# Fitting a minibinder to a bacterial phosphoribohydrolase

How does a small helical protein cover a surface that mixes greasy side chains, charged groups and exposed backbone? Burying nonpolar atoms is favorable, but each polar group taken out of water needs a new partner. A site on bacterial cytokinin riboside 5'-monophosphate phosphoribohydrolase poses this problem for a 69-residue minibinder.

Target sequence: MQSNSPQHDQTNTNDLLAYEDVNFLRREELRGARLELEFTKADLGMRDHGILSTVVVFGSARFKEDHPYYQQAQELGRIVSERGGALNPTNGTHHNVICTGGGPGIMEAANRGAHEAGAKNIGLNIVLPHEQHINPYVTPGLSFQFQYFALRKMHFAMRANALVAFPGGFGTLDELFDILTLKQTGKASGMPIILLGKGFWENLINFDILIEHGTISPKDVAHFIIVDTPEEAWQVMVDHGLQTSLPTKAV

Starting binder: MTLKEKVKADLEEVSERNGGKLTILEFFRVFRTAFKRADESGDYDDEEDSNDVVEKILMDLWFEFIFSQ

Co-folded model of the target and the binder:
Amino acid sequence: MQSNSPQHDQTNTNDLLAYEDVNFLRREELRGARLELEFTKADLGMRDHGILSTVVVFGSARFKEDHPYYQQAQELGRIVSERGGALNPTNGTHHNVICTGGGPGIMEAANRGAHEAGAKNIGLNIVLPHEQHINPYVTPGLSFQFQYFALRKMHFAMRANALVAFPGGFGTLDELFDILTLKQTGKASGMPIILLGKGFWENLINFDILIEHGTISPKDVAHFIIVDTPEEAWQVMVDHGLQTSLPTKAV
Amino acid sequence: MTLKEKVKADLEEVSERNGGKLTILEFFRVFRTAFKRADESGDYDDEEDSNDVVEKILMDLWFEFIFSQ
């Protein structure tokens, strides 16, 4: 029995409370309200679970468990969870919680590593016209559905202490370049962007040619660090002052 | 003025009244009000009303006014 479902024996939707009237909420005039609701639902869900900060992991949806990058993403998920403060909360807050798009491949691997370490972990899913596979390792209650890419990107960025990009396709590159643009403009300072897989990243993007043509500056290349192992990625986070607990005083 | 510039001006006005900060509630309230006002006036310089345009403006201004705080 729904607690917020008053007497609804009518075929006329005007008898429903506005927040119970799905057809009303779907009107174009209500787009701003739907945007606020979608943002707030994920924000409150994370607060209810004590999520203070995240480590965001991007990468290909196509790698399987036997691929070295899958295994490295799984190891990264474990390392960050064991060392980053996700397991042993301070005052009910969890730090550096693994956060992905909740899909298969690298996203699944990172969530799996966190899950197997016993840590909460997050999936920020996008609703697509076709069924998207939601990996089974995301913590119940921390899987959020987004209709709006902008809101999903906001939630990726707003709690992130670090971002780790594994090799991937256009979706991974889209997320990476959005964040690099934010760092270039100073909107996301203080958060390391870590590109894992030297062979892939150095062969995919010729950063020197961007500098040569004046489309970015040498300062812009300093916004990311390329590593080859999960342990190196962790060390970059530590070197950038990764906060693994609140600096709290006893009450 | 573009739609983004109009919404940004409204956000700046509210932010200045509040000592240079905006809550998330204030941000979404201003955003909704600005788009309603622009839609009723029809005063867009060069813009279509697609969800893509709305999302782009929302994301850019959220990063400028909320995330950067």

All structures and changes in binding described here are computed, and none is confirmed by measurement. Each trial makes its substitutions in the best design so far and is compared with that design.

## Helix 3 and the loop before it

Does E55R+F67I make the binder less effective at binding the target? Yes, it is predicted to be far less effective. In the starting helix 3, Glu55 hydrogen-bonds to the backbone of target Phe149 and Ala150, while Phe67 rests against target Ala157, Met158, Lys187 and Ala188. The variant cannot be placed reliably, so its contacts are unknown and neither substitution can be blamed alone.

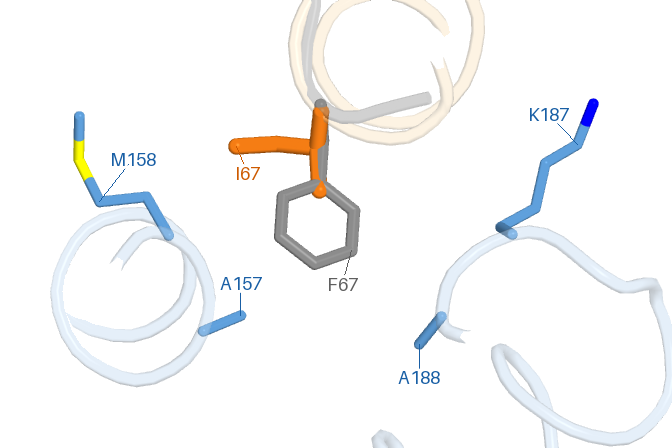
F67I is laid onto the earlier pose beside target Ala157, Met158, Lys187 and Ala188, with the old side chain gray, the new one orange and target residues blue. The close-ups each come from a single predicted structure, whose polar contacts are dashed; only those that persist from model to model count as bonds in the text.

Is the F63Y+E64Q variant better, worse or tied? It is predicted to be about tied. Binder Tyr63 keeps the phenylalanine's contact with target Leu182 but loses Ala157, and Gln64 gives up a faint touch on target Lys187, which binder Ser68 now meets. Binder Trp62 also loses target Phe39. These shifts may be minor or may cancel.

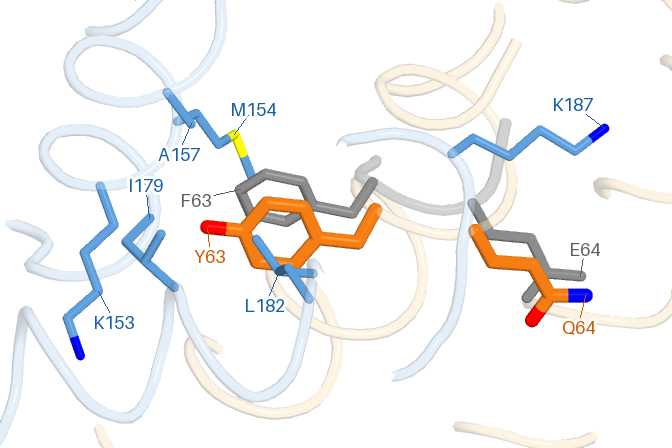
F63Y+E64Q is shown with target Lys153, Met154, Ala157, Ile179, Leu182 and Lys187.

Suppose S50E is introduced into the binder's loop. What happens to binding? Little change is expected. Ser50 only grazes target Arg31, whereas Glu50 forms a salt bridge with it, and binder Trp62 again loses target Phe39. The new charge pair may barely repay the cost of shedding water.

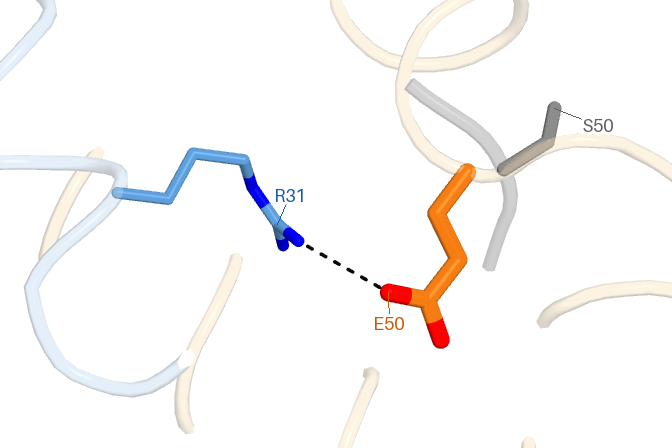
S50E is shown beside target Arg31.

Is W62T worth making? Probably not, since binding is predicted to fall. Trp62 in helix 3 spans target Phe39, Met154 and Met158, and the threonine variant has no dependable pose. A small, partly polar side chain presumably cannot cover this hydrophobic patch as an indole ring does.

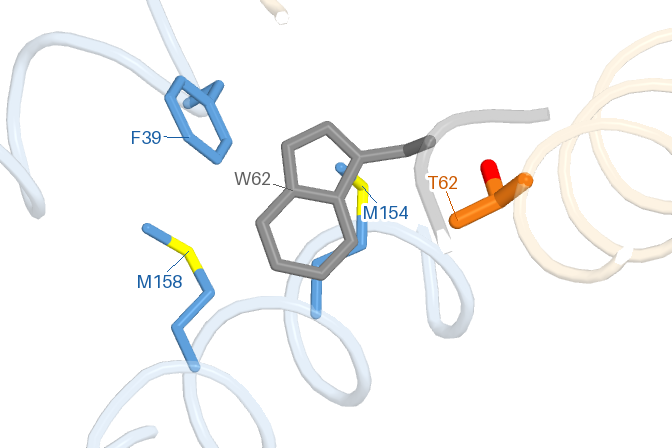
W62T is shown with target Phe39, Met154 and Met158.

## The paired faces of helices 2 and 3

How would you characterize the outcome of F35L+E55Q? Predicted binding improves, and both substitutions carry forward. Binder Gln55 keeps the backbone hydrogen bonds and the packing against target Tyr148 and Ala150, and adds packing against Phe149. In helix 2, Leu35 brushes target Arg31 and Gly32 where Phe35 has no lasting contact, and binder Arg32 gains target Ala33. A neutral amide may be cheaper to bury than a carboxylate, although the pairing leaves the credit unassigned.

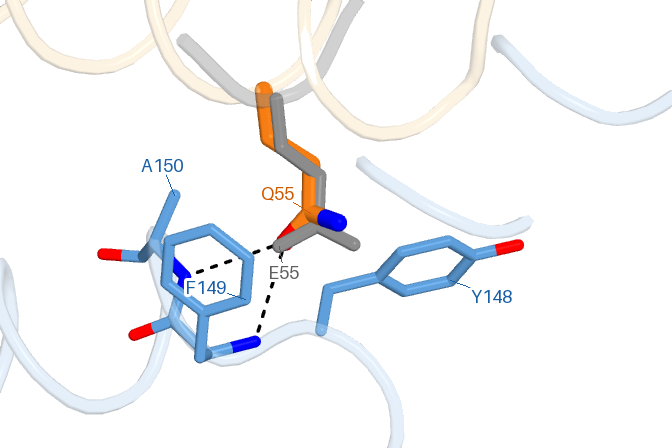
E55Q is shown with target Tyr148, Phe149 and Ala150.

Does R32Y+Q55M render the binder less effective? Yes, modelled binding weakens. Binder Tyr32 trades arginine's salt bridge with target Glu36 for a hydrogen bond to the backbone of target Glu29, while binder Arg29 takes over the bridge. Binder Met55 lies against target Leu35, Tyr148 and Ala150 but lacks glutamine's hydrogen bonds. Either exchange could account for the decline.

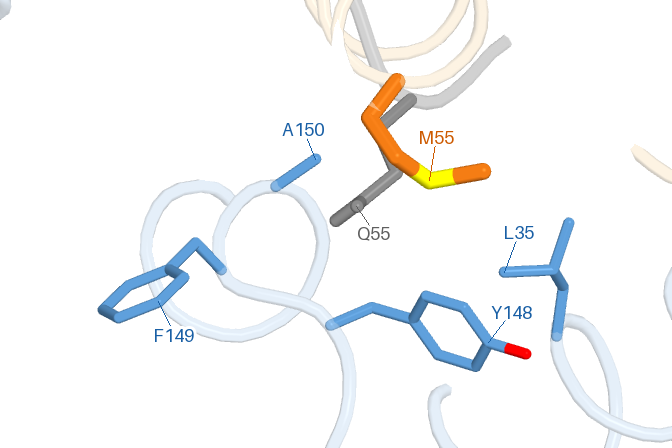
Q55M is shown with target Leu35, Tyr148, Phe149 and Ala150.

Which word fits F28Y+Q55I: better, worse or tied? Worse, and by a large predicted margin. Phe28 in helix 2 sits against target Leu35, Glu36 and Phe39, where tyrosine adds a hydroxyl that may be awkward to bury. The isoleucine side chain at binder position 55 cannot hydrogen-bond. With no trustworthy pose for the variant, both explanations remain inferences.

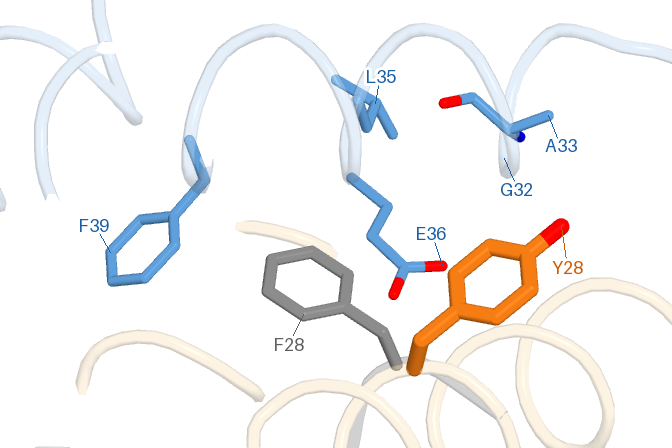
F28Y is shown with target Gly32, Ala33, Leu35, Glu36 and Phe39.

Suppose F67E is made near the end of helix 3. What happens to binding? The prediction is little change. Phe67 contacts target Ala157 and Met158, whereas Glu67 only skims Met158 and Lys187, and binder Phe63 gains target Met154. The ring at 67 seems dispensable, which hints, without proof, that E55R is the more damaging half of the first trial.

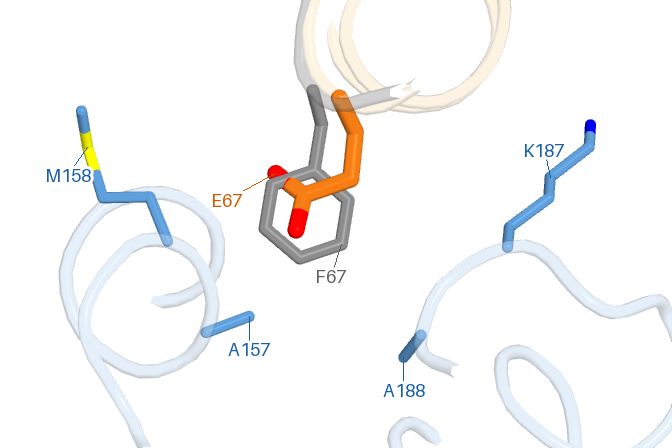
F67E is shown with target Ala157, Met158, Lys187 and Ala188.

Would F28L+F31P be worthwhile? Probably not, as a steep fall in binding is predicted. No reliable pose emerges. Leucine removes the binder ring lying against target Leu35, Glu36 and Phe39. Binder Phe31 only grazes target Leu35, but proline lacks a backbone amide hydrogen and may distort helix 2.

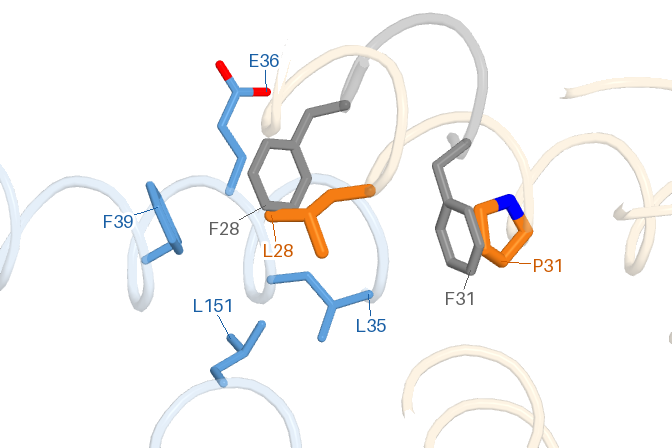
F28L+F31P is shown with target Leu35, Glu36, Phe39 and Leu151.

What is the binding outcome of M59L? Computed binding improves, and Leu59 joins the best design so far. This helix 3 position keeps target Lys153 and Met154 but loses Ala150, while binder Phe67 gains target Ala188. The contacts do not clearly explain the gain. Leucine is less flexible than methionine and may lose less freedom on binding.

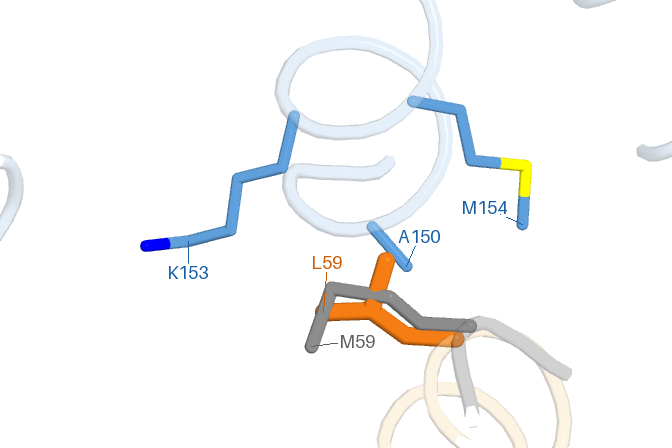
M59L is shown with target Ala150, Lys153 and Met154.

## The charged rim and the neighboring core

Does D39I+D49L make the binder less effective? No, it is predicted to be more effective, and both substitutions are kept. Neither aspartate holds a steady target contact in the preceding design. Ile39 in helix 2 now meets target Glu28, and Leu49 in the loop hydrogen-bonds through its backbone to target Arg31. Binder Leu35 also settles against that arginine, though binder Phe28 loses target Leu35. Removing negative charge near target Glu28 may help, but neither substitution is tested alone.

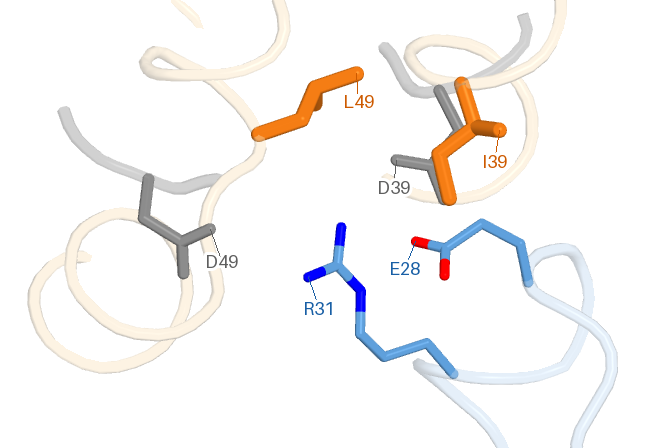
D39I+D49L is shown with target Glu28 and Arg31.

Should I39G+W62V be tagged better, worse or tied? Far worse, by prediction. Binder Gly39 loses target Glu28, and Val62 reaches target Met154 but no longer Met158. Binder Leu58 and Leu59 also slip off Met154, despite some new contacts elsewhere. As with W62T, a small residue may leave the methionine patch underfilled, and glycine may also loosen helix 2.

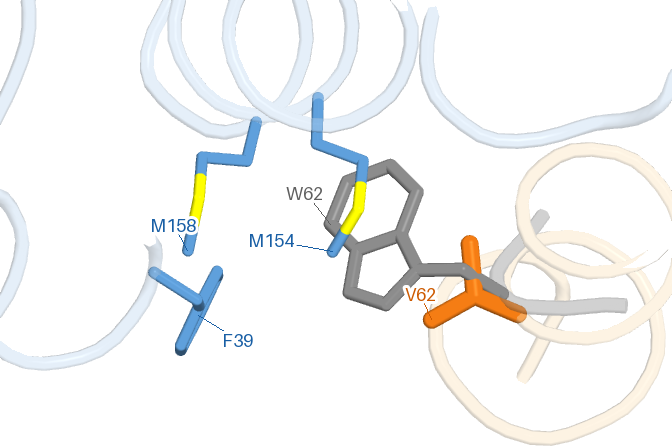
W62V is shown with target Phe39, Met154 and Met158.

If F28V+N51E is introduced, what happens to binding? It is expected to weaken greatly. Beforehand, binder Phe28 contacts target Glu36 and Phe39, and Asn51 in helix 3 hydrogen-bonds to target Arg31. The variant's placement is too uncertain to assign contacts. Valine may be too short to replace the ring, and glutamate may not reproduce asparagine's geometry.

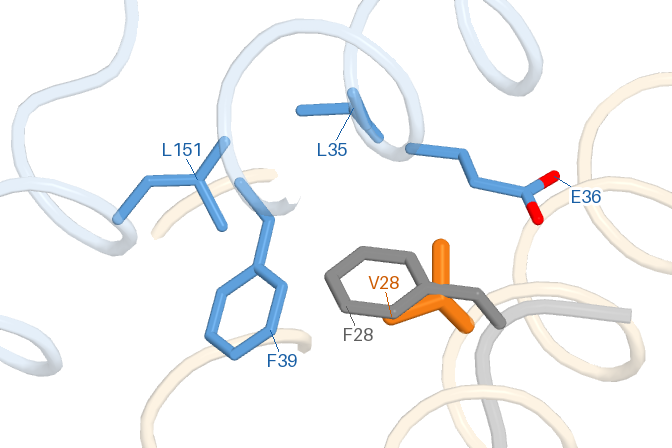
F28V is shown with target Leu35, Glu36, Phe39 and Leu151.

Is K36R worth making? Probably, yes: a gain in binding is predicted, and Arg36 is carried forward. Lysine and arginine at this helix 2 position both make only glancing contact with target Glu29, while binder Arg32 regains target Ala33. These small differences leave the gain largely unexplained.

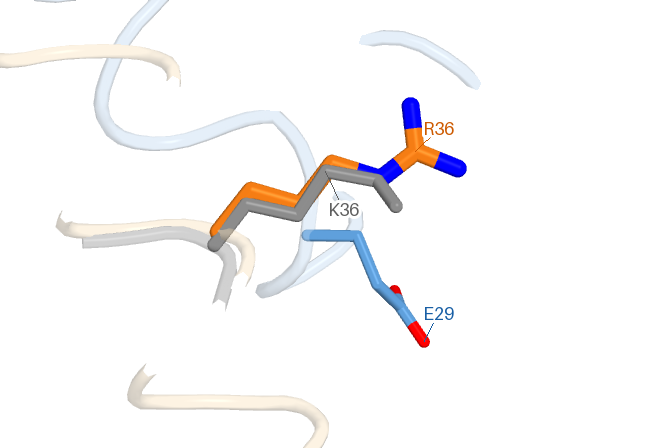
K36R is shown beside target Glu29.

How would you describe the outcome of Q55V? Predicted binding is impaired, so Gln55 stays. Valine still touches target Tyr148 and Ala150 but loses the hydrogen bonds to the backbone of Phe149 and Ala150. Because this substitution comes alone, it is the clearest evidence that those bonds matter.

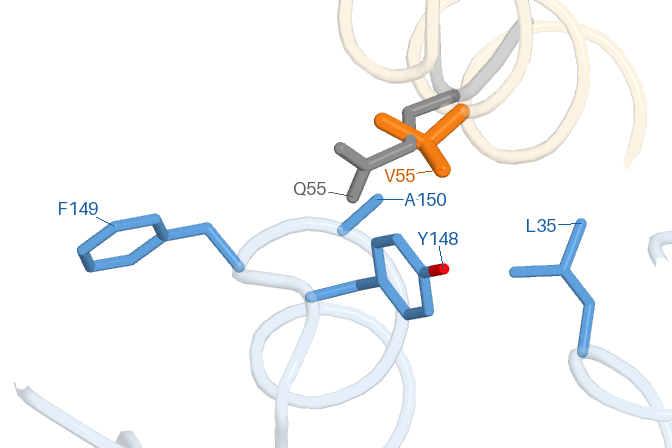
Q55V is shown with target Leu35, Tyr148, Phe149 and Ala150.

## The whole interface

The best design overall carries F35L+K36R+D39I+D49L+E55Q+M59L. It is predicted to bind far better than the start, and its interface is modelled with confidence.

Final binder: MTLKEKVKADLEEVSERNGGKLTILEFFRVFRTALRRAIESGDYDDEELSNDVVQKILLDLWFEFIFSQ

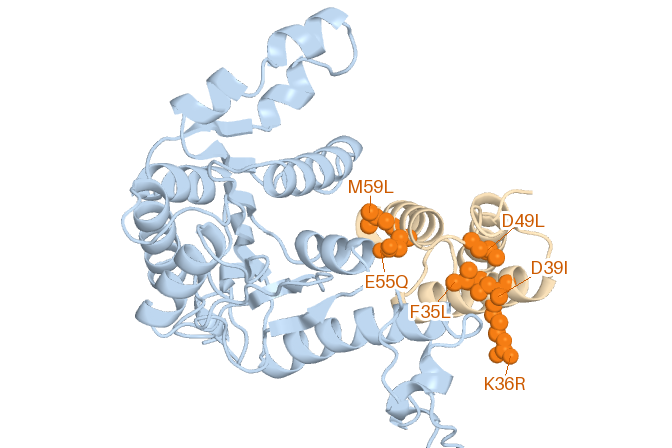
The final complex is shown with the target pale blue, the binder pale orange and side chains that differ from the start as orange spheres.

The predictions favor a hydrophobic face with large aromatic residues: binder Phe28 against target Glu36, Phe39 and Leu151, and binder Trp62 across target Met154 and Met158. Binder Leu58, Leu59 and Phe63 complete this face. The case for Phe28 is less direct, since it is only replaced alongside other residues.

Among polar contacts, they favor a side chain at binder position 55 that hydrogen-bonds to the backbone of target Phe149 and Ala150, as glutamine does. The best design also keeps binder Arg32 paired with target Glu36, and binder Asn51 with target Arg31. At the rim, the favored binder has Leu35, Arg36, Ile39 and Leu49, while positions 50, 64 and 67 appear more tolerant. The predictions argue against small residues at 62 and nonpolar ones at 55, and, less certainly, against arginine at 55, replacing Phe28 or putting proline within helix 2.